# Tuning a minibinder against a Rhodopirellula sialidase domain-containing protein

An arginine on a target loop sits at one end of this site, next to a mostly hydrophobic stretch of β-sheet. The target is a sialidase domain-containing protein from Rhodopirellula, and the binder has 69 residues. Every structure and change in binding here is computed, not measured.

Target sequence: MTYPDNRLQILCRSQEKRIVESWSKDGGKTWSTLTATDLPNPNSGTDAVTLQDGRQVLIYNHSEGMVRRKDAPDLKPRRILNLAISSDGKTWKPVLTLENETGPHPKDADRRRHFGEYSYPAIIQTSDGMLNMVYTYNREGVKHAIVDPSKL

Starting binder: SLDELLELSAELIRRKAREILGGEPNPVFYYVNPPDSPIRVVIVEFPRELTDEELREITRYVLSELSEN

Modelled complex:
């Protein structure tokens, strides 16, 4: 991601339950030590885009990982997929939940095995101004979603 | 139109998946588009579970083709 003052930011998956970041102030020649952001991460891939209006948009799994539950099925690590926005790269506001598998699980064993995994997201803004996201859908499909960013 | 773009992306996903599946039954797809939703969506489902690399290949291909427009 790029910012008006020639700063660059990368956002990375981590095993530390948080998305981690690094910054460059010299066009990518040197990068700061990786530090944690406020955003959760279940060690899953993310993607980001700088919008035409200067806002930064991140697509990510809003989860720290698997949650075992006493009286209900476990919550899968990649069960939630969100968009978050930022103007400065430091404050991130979740603005849209694309997928949320916290409701009733299917009783069917095959559907339970694949249910609630939304991975490998990719995001672009097309020339018509729309956000286009493509990601894996329960490991048995691919989903393409289009969102008008003016409504975020 | 957005519906035409979703139909294009569905065809791109199916085309790439057919290459990966090697002549298995064609993937099927469906729209999940409530009339008043601000989100337009297509889902393409495969006849089997795909590997991580196969899934990444499909998503990268589709996004690359969409970005050229």
């Amino acid at each position: 991601m790029t910012y008006p003052d020639n700063r660059l930011q990368i956002l990375c998956r981590s095993q530390e339950k948080r998305i981690v970041e690094s910054w460059s102030k010299d066009g990518g020649k040197t990068w700061s030590t990786l530090t944690a952001t406020d955003l959760p991460n279940p060690n899953s891939g993310t993607d980001a885009v700088t919008l035409q209006d200067g806002r930064q948009v991140l697509i990510y799994n809003h989860s720290e990982g698997m949650v075992r539950r006493k009286d209900a099925p476990d919550l899968k690590p990649r069960r939630i997929l969100n968009l978050a926005i930022s103007s400065d790269g430091k404050t991130w506001k979740p603005v849209l939940t694309l997928e949320n598998e916290t409701g009733p699980h299917p009783k069917d064993a095959d559907r339970r095995r694949h249910f609630g995994e939304y991975s490998y997201p990719a995001i672009i803004q097309t020339s018509d101004g729309m956000l286009n996201m493509v990601y894996t859908y329960n490991r048995e499909g691919v989903k393409h979603a289009i969102v008008d960013p003016s409504k975020l | 139109s957005l519906d035409e773009l979703l139909e294009l992306s569905a065809e791109l996903i199916r085309r790439k998946a057919r290459e990966i599946l090697g002549g298995e039954p064609n993937p099927v797809f469906y729209y999940v588009n409530p009339p008043d939703s601000p989100i337009r969506v297509v889902i393409v489902e495969f006849p089997r579970e795909l590997t991580d690399e196969e899934l990444r290949e499909i998503t990268r291909y589709v996004l690359s083709e969409l970005s050229e427009n």

The binder's second strand pairs backbone to backbone with target Glu140, Val142, His144 and Ile146. Its first helix lies over Met130, His144 and Ile146, while its second runs from Tyr120 and Arg139 toward Ile124. Each round makes substitutions in the best binder so far, which I call the reference.

## Round 1: Leu55→Phe

Leu55→Phe appears to have no effect on predicted binding, so leucine stays. In the second helix, leucine rests against target Tyr120, Thr136 and Arg139. The ring trades Tyr120 for Val142, and binder Arg56 loses its hydrogen bond to Tyr120. The extra bulk seems only to redistribute contacts.

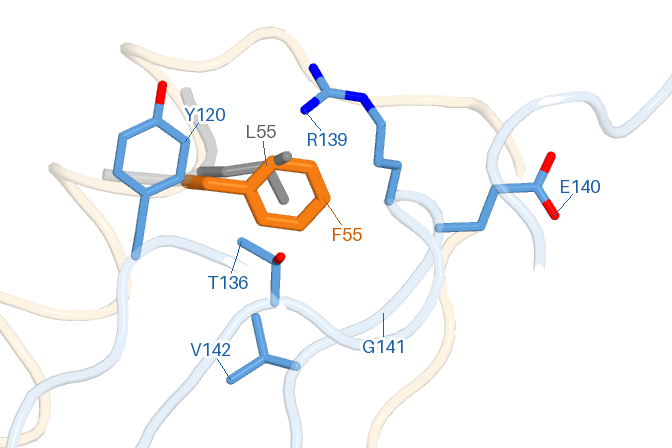
Leu55→Phe near target Tyr120, Thr136, Arg139 and Val142, with the old side chain gray, the new one orange and target residues blue. Each close-up shows one of several predicted models, with close polar atoms joined by dashes; some don't hold up in repeat predictions, and the text doesn't count them.

## Round 2: Ser67→Val

In the presence of Ser67→Val, predicted binding appears unaffected, and serine is retained. At this end of the second helix, serine only grazes target Ile124. Valine makes a proper hydrophobic contact with it, but one that is probably too peripheral to matter.

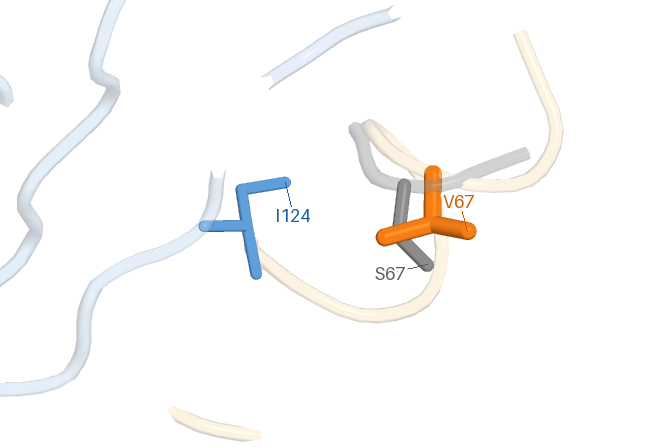
Ser67→Val beside target Ile124.

## Round 3: Leu50→Asp

In the Leu50→Asp variant, the binder's predicted hold is weaker, so the reference stands. This loop leucine only brushes target Arg139. An acid near an arginine sounds attractive, but the variant cannot be placed reliably on the target. Perhaps leucine supports the binder's own loop, though the contacts cannot tell us.

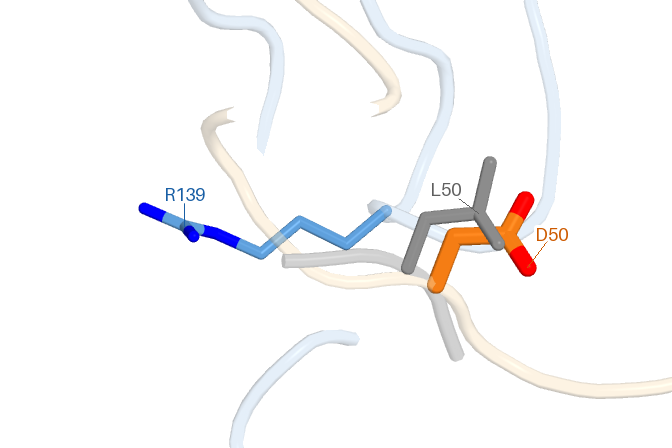
Leu50→Asp with target Arg139.

## Round 4: Glu45→Asp

Grafting Glu45→Asp onto the reference leaves its modelled grip unchanged, and glutamate stays. On the pairing strand, glutamate skims target Glu140 and Gly141, whereas the shorter acid hydrogen-bonds to Tyr137. An exposed hydrogen bond competes with water, which may explain the lack of gain.

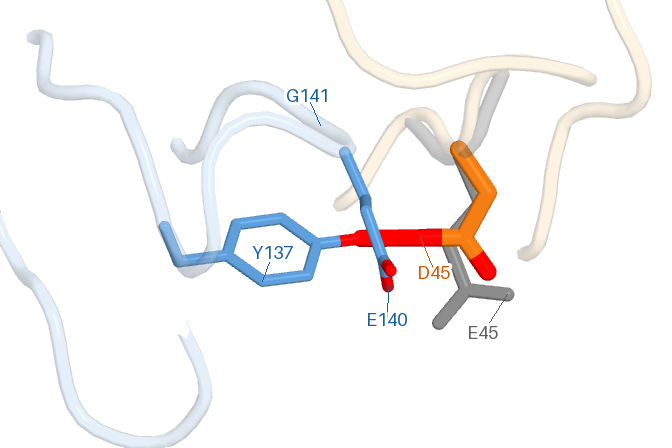
Glu45→Asp near target Tyr137, Glu140 and Gly141.

## Round 5: Leu6→Pro, Phe46→Tyr, Glu49→Asp

Assuming the binder acquires Leu6→Pro, Phe46→Tyr and Glu49→Asp, the complex is expected to be less stable, so none is kept. In the reference, Leu6 covers target His144 and Ile146, Phe46 lies along Glu140 to Val142, and Glu49 meets His114. The variant's binding geometry is too uncertain to read. Proline in the first helix is a natural suspect because it removes a backbone hydrogen-bond donor, but its effect is not isolated.

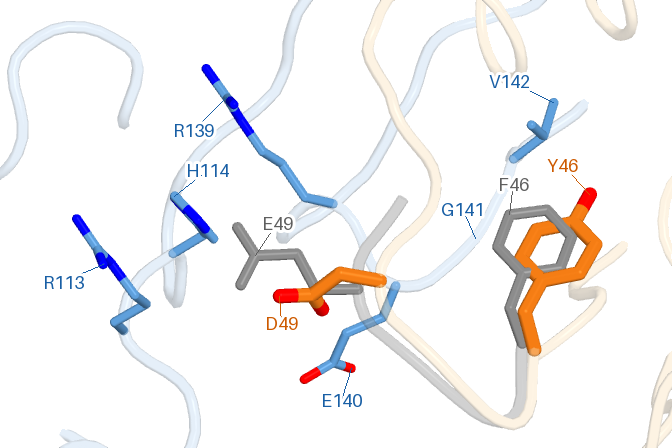
Phe46→Tyr and Glu49→Asp near target His114, Arg139, Glu140 and Val142.

## Round 6: Ile43→Leu

Ile43→Leu appears to improve predicted binding greatly, and this variant becomes the reference. Isoleucine on the pairing strand sits against target Tyr137 and Lys143. Leucine keeps both and reaches Gly141, while neighbouring binder Val42 gains contact with His144.

Leucine branches one carbon farther from the backbone, which may let the strands settle together better. Still, these modest contact changes hardly account for so large a gain.

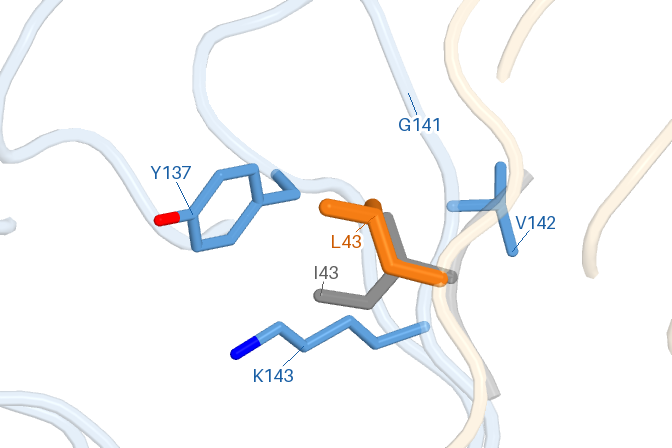
Ile43→Leu among target Tyr137, Gly141, Val142 and Lys143.

## Round 7: Leu63→Ile, Asn69→Gln

In the presence of Leu63→Ile and Asn69→Gln, predicted binding appears enhanced, and both carry forward. Isoleucine keeps leucine's contacts with target Ala122 and Ile124 and adds Val134. Along the same helix, binder Ile58 and Val62 pick up Val142 and Val134, respectively. The terminal residue only grazes target Ser127 either way. A better-seated helix is a plausible explanation, though the substitutions cannot be credited separately.

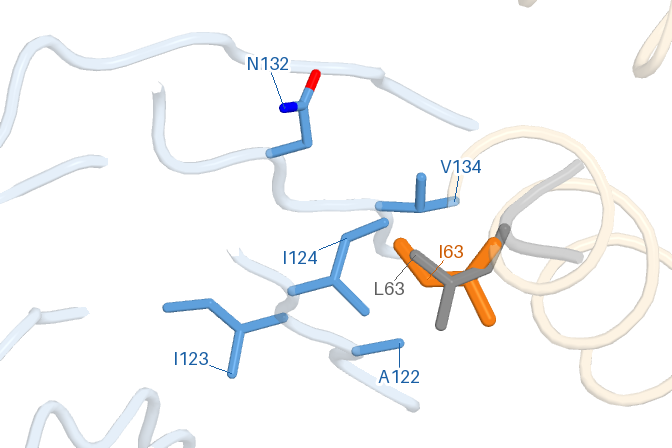
Leu63→Ile near target Ala122, Ile124 and Val134.

## Round 8: Glu45→Thr, Leu50→Tyr, Ser67→Thr

In the variant with Glu45→Thr, Leu50→Tyr and Ser67→Thr, the predicted hold is much weaker, and all three are dropped. Both threonines remain marginal to the interface, and tyrosine preserves the backbone hydrogen bond that Leu50 now makes to target Arg139. However, binder Phe46 loses its side-chain contact with Glu140, and Glu49 no longer lies against Arg139. That suggests a disturbed loop without identifying the cause.

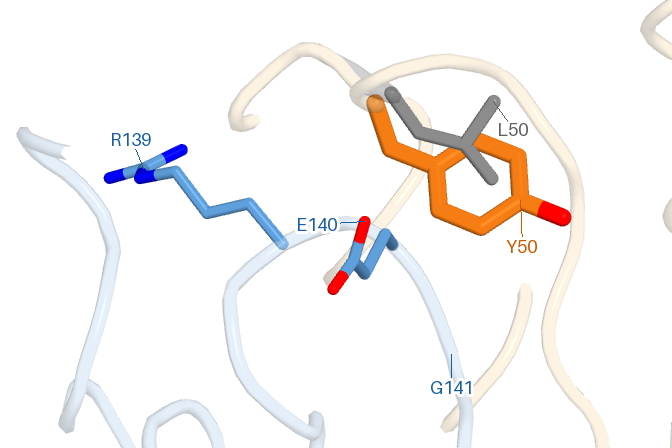
Leu50→Tyr near target Arg139, Glu140 and Gly141.

## Round 9: Pro38→Glu, Arg40→Lys

Grafting Pro38→Glu and Arg40→Lys onto the reference leaves its predicted grip about the same, so neither is adopted. The loop proline has only glancing contacts, whereas glutamate forms a salt bridge with target Lys151. Lysine keeps arginine's backbone bond to Ile146. The new ion pair may be too exposed to add much.

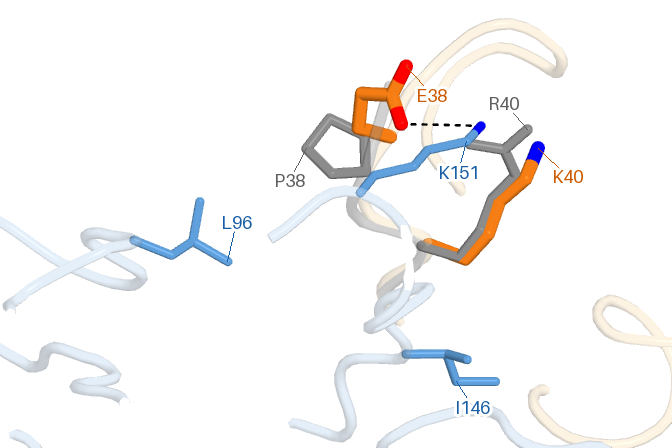
Pro38→Glu and Arg40→Lys near target Leu96, Ile146 and Lys151.

## Round 10: Ile39→Tyr, Phe46→Ile, Thr59→Val

Assuming the binder acquires Ile39→Tyr, Phe46→Ile and Thr59→Val, the complex is expected to be more stable, and this becomes the reference. In the loop before the pairing strand, Ile39 reaches only target Leu96. Tyrosine's broad ring also covers Leu98, Ala145 and Val147, a good chemical match for that hydrophobic patch.

Ile46 keeps the backbone bond to Glu140 but gives up phenylalanine's side-chain contacts. Val59 replaces a hydroxyl with a methyl against Val134 and Tyr135, while losing Val142. Binder Glu49 also gains a salt bridge to Arg139. This round alone cannot apportion the benefit.

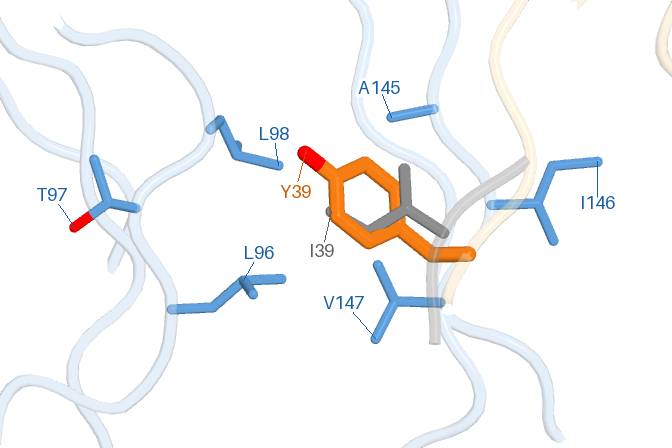
Ile39→Tyr beside target Leu96, Leu98, Ala145 and Val147.

## Round 11: Arg48→Tyr, Gln69→Asp

Arg48→Tyr with Gln69→Asp appears to impair predicted binding, and the reference stands. Neither position makes more than light contact, 48 near target Glu140 and 69 near Ser127. Yet Arg139 loses its salt bridge with binder Glu49 and a backbone bond with Leu50, while binder Asp52 loses its hydrogen bond to Tyr120. The cost probably comes through this polar network.

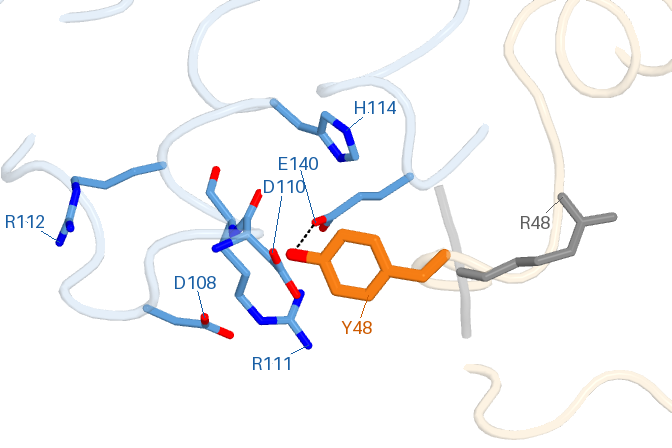
Arg48→Tyr near target Asp110, Arg112, His114 and Glu140.

## Round 12: Leu5→Arg, Leu66→Ala

In the presence of Leu5→Arg and Leu66→Ala, predicted binding appears diminished, so both leucines stay. Arginine gives up the first helix's contact from position 5 to target Ile146 for a salt bridge with Asp128. In the second helix, alanine is too short to cover His144 as leucine does. The ion pair seems a poor trade for the lost hydrophobic contact.

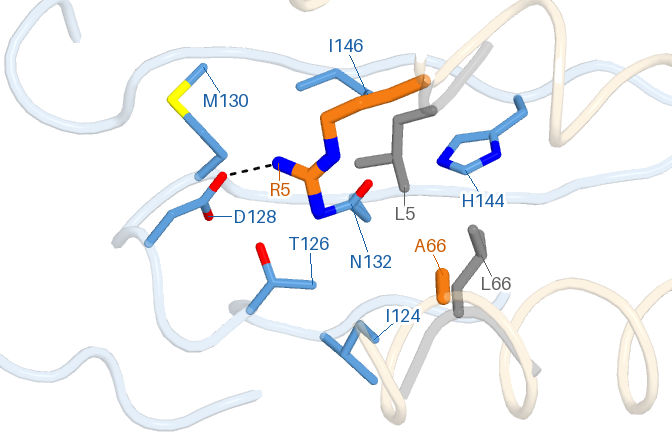
Leu5→Arg and Leu66→Ala near target Ile124, Asp128, His144 and Ile146.

## Round 13: Glu49→Met, Leu66→Asn

In the variant with Glu49→Met and Leu66→Asn, the modelled hold is far weaker, and neither is kept. Methionine lies against target His114 and Arg139 but has no charge to sustain the salt bridge. Polar asparagine only skims His144 and its neighbours, where leucine fits closely. Either loss, or both, could be responsible.

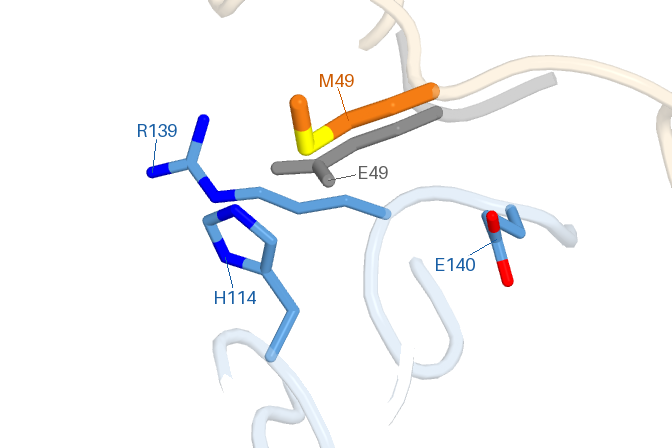
Glu49→Met near target His114, Arg139 and Glu140.

## Round 14: Ile58→Met, Ser67→Leu

Grafting Ile58→Met and Ser67→Leu onto the reference leaves its predicted grip essentially unchanged, so neither goes forward. Methionine takes over isoleucine's contact with target Val142. Leucine reaches Ile124, as valine did in round 2, again without evident benefit. Both helix positions seem tolerant of these hydrophobic replacements.

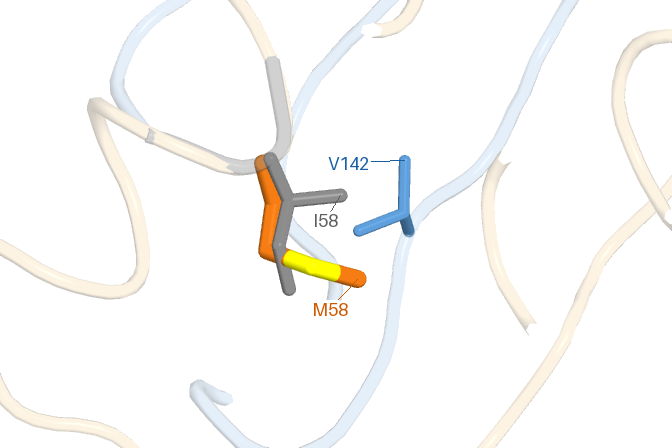
Ile58→Met beside target Val142.

## Round 15: Ile46→Phe

Assuming the binder acquires Ile46→Phe, the complex is expected to be less stable, so isoleucine stays. The ring regains its contacts with target Glu140, Gly141 and Val142, but the Glu49 salt bridge to Arg139 disappears, and binder Tyr39 loses Ala145. This reversal isolates one substitution from round 10. In this background the smaller side chain is favored, perhaps because it lets the adjoining loop approach Arg139.

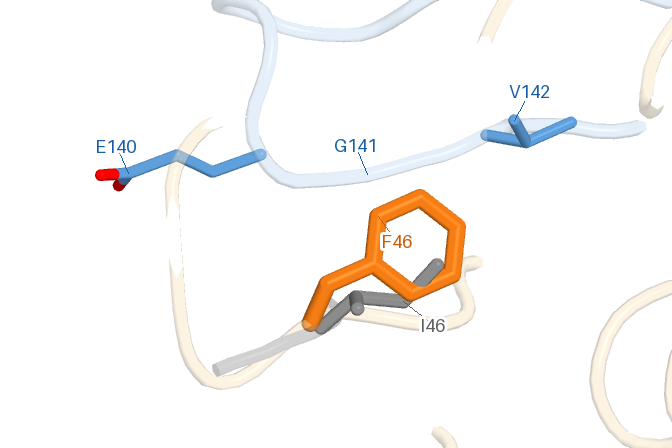
Ile46→Phe against target Glu140, Gly141 and Val142.

## Round 16: Gly23→Pro

Gly23→Pro appears to impair predicted binding, and glycine is retained. Neither residue makes lasting contact with the target from this loop. Even so, binder Tyr39, Glu49 and Ile58 lose their contact with Ala145, salt bridge to Arg139 and contact with Val142, respectively. Proline cannot adopt many of glycine's backbone angles, so it may shift the binder's fold.

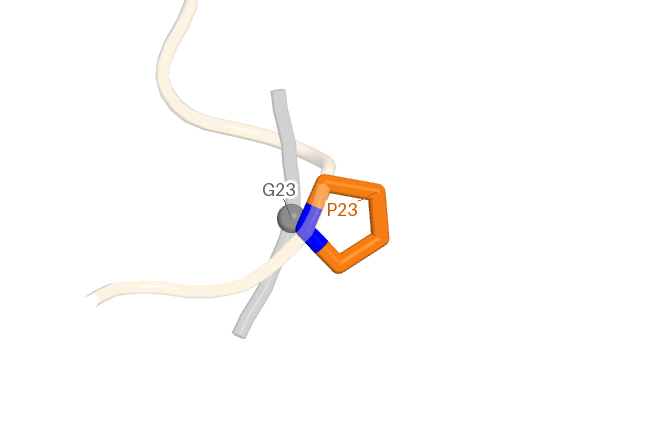
Gly23→Pro, with no target residue close enough to be drawn.

## The resulting design

The best design is the round 10 variant, which carries Ile39→Tyr, Ile43→Leu, Phe46→Ile, Thr59→Val, Leu63→Ile and Asn69→Gln. It is predicted to bind far better than the starting binder, and its interface is modelled with confidence.

Final binder: SLDELLELSAELIRRKAREILGGEPNPVFYYVNPPDSPYRVVLVEIPRELTDEELREIVRYVISELSEQ

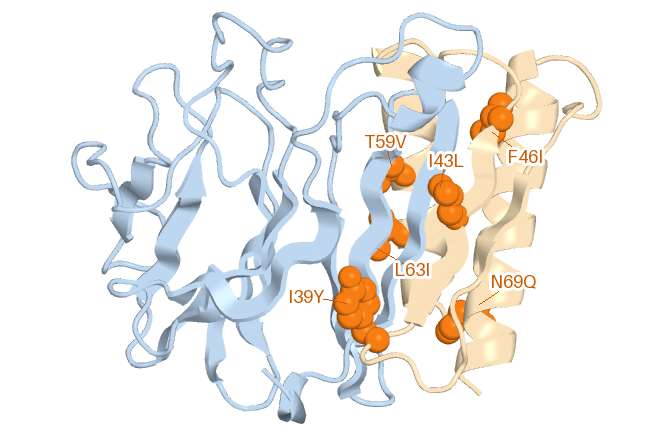
The whole final complex, with the target pale blue, the binder pale orange and side chains that differ from the start as orange spheres.

## What this target wants

The predictions favor a binder strand paired with target Glu140 to Ile146 through positions 40, 42, 44 and 46. Leucine at 43 and isoleucine at 46 have the most direct support.

Around that strand, they favor hydrophobic side chains. The best design puts an aromatic ring at 39 over target Leu96, Leu98, Ala145 and Val147, and β-branched residues at 59 and 63 against Val134. Leucines at 5 and 66 cover Ile146 and His144, and binder Ser9 hydrogen-bonds to His144. The evidence for these choices comes from combined substitutions or, for Ser9, from the structure alone.

At target Arg139, the predictions favor acids at binder 49 and 52, with Leu50 supplying backbone bonds and Asp52 and Arg56 engaging Tyr120. Every variant that loses the Glu49 salt bridge is predicted to bind more weakly.

The changes to avoid are those that disturb this loop, put proline at 23, or replace Leu66 with something small or polar. Extra contacts at 38, 45 and 67 bring no predicted gain.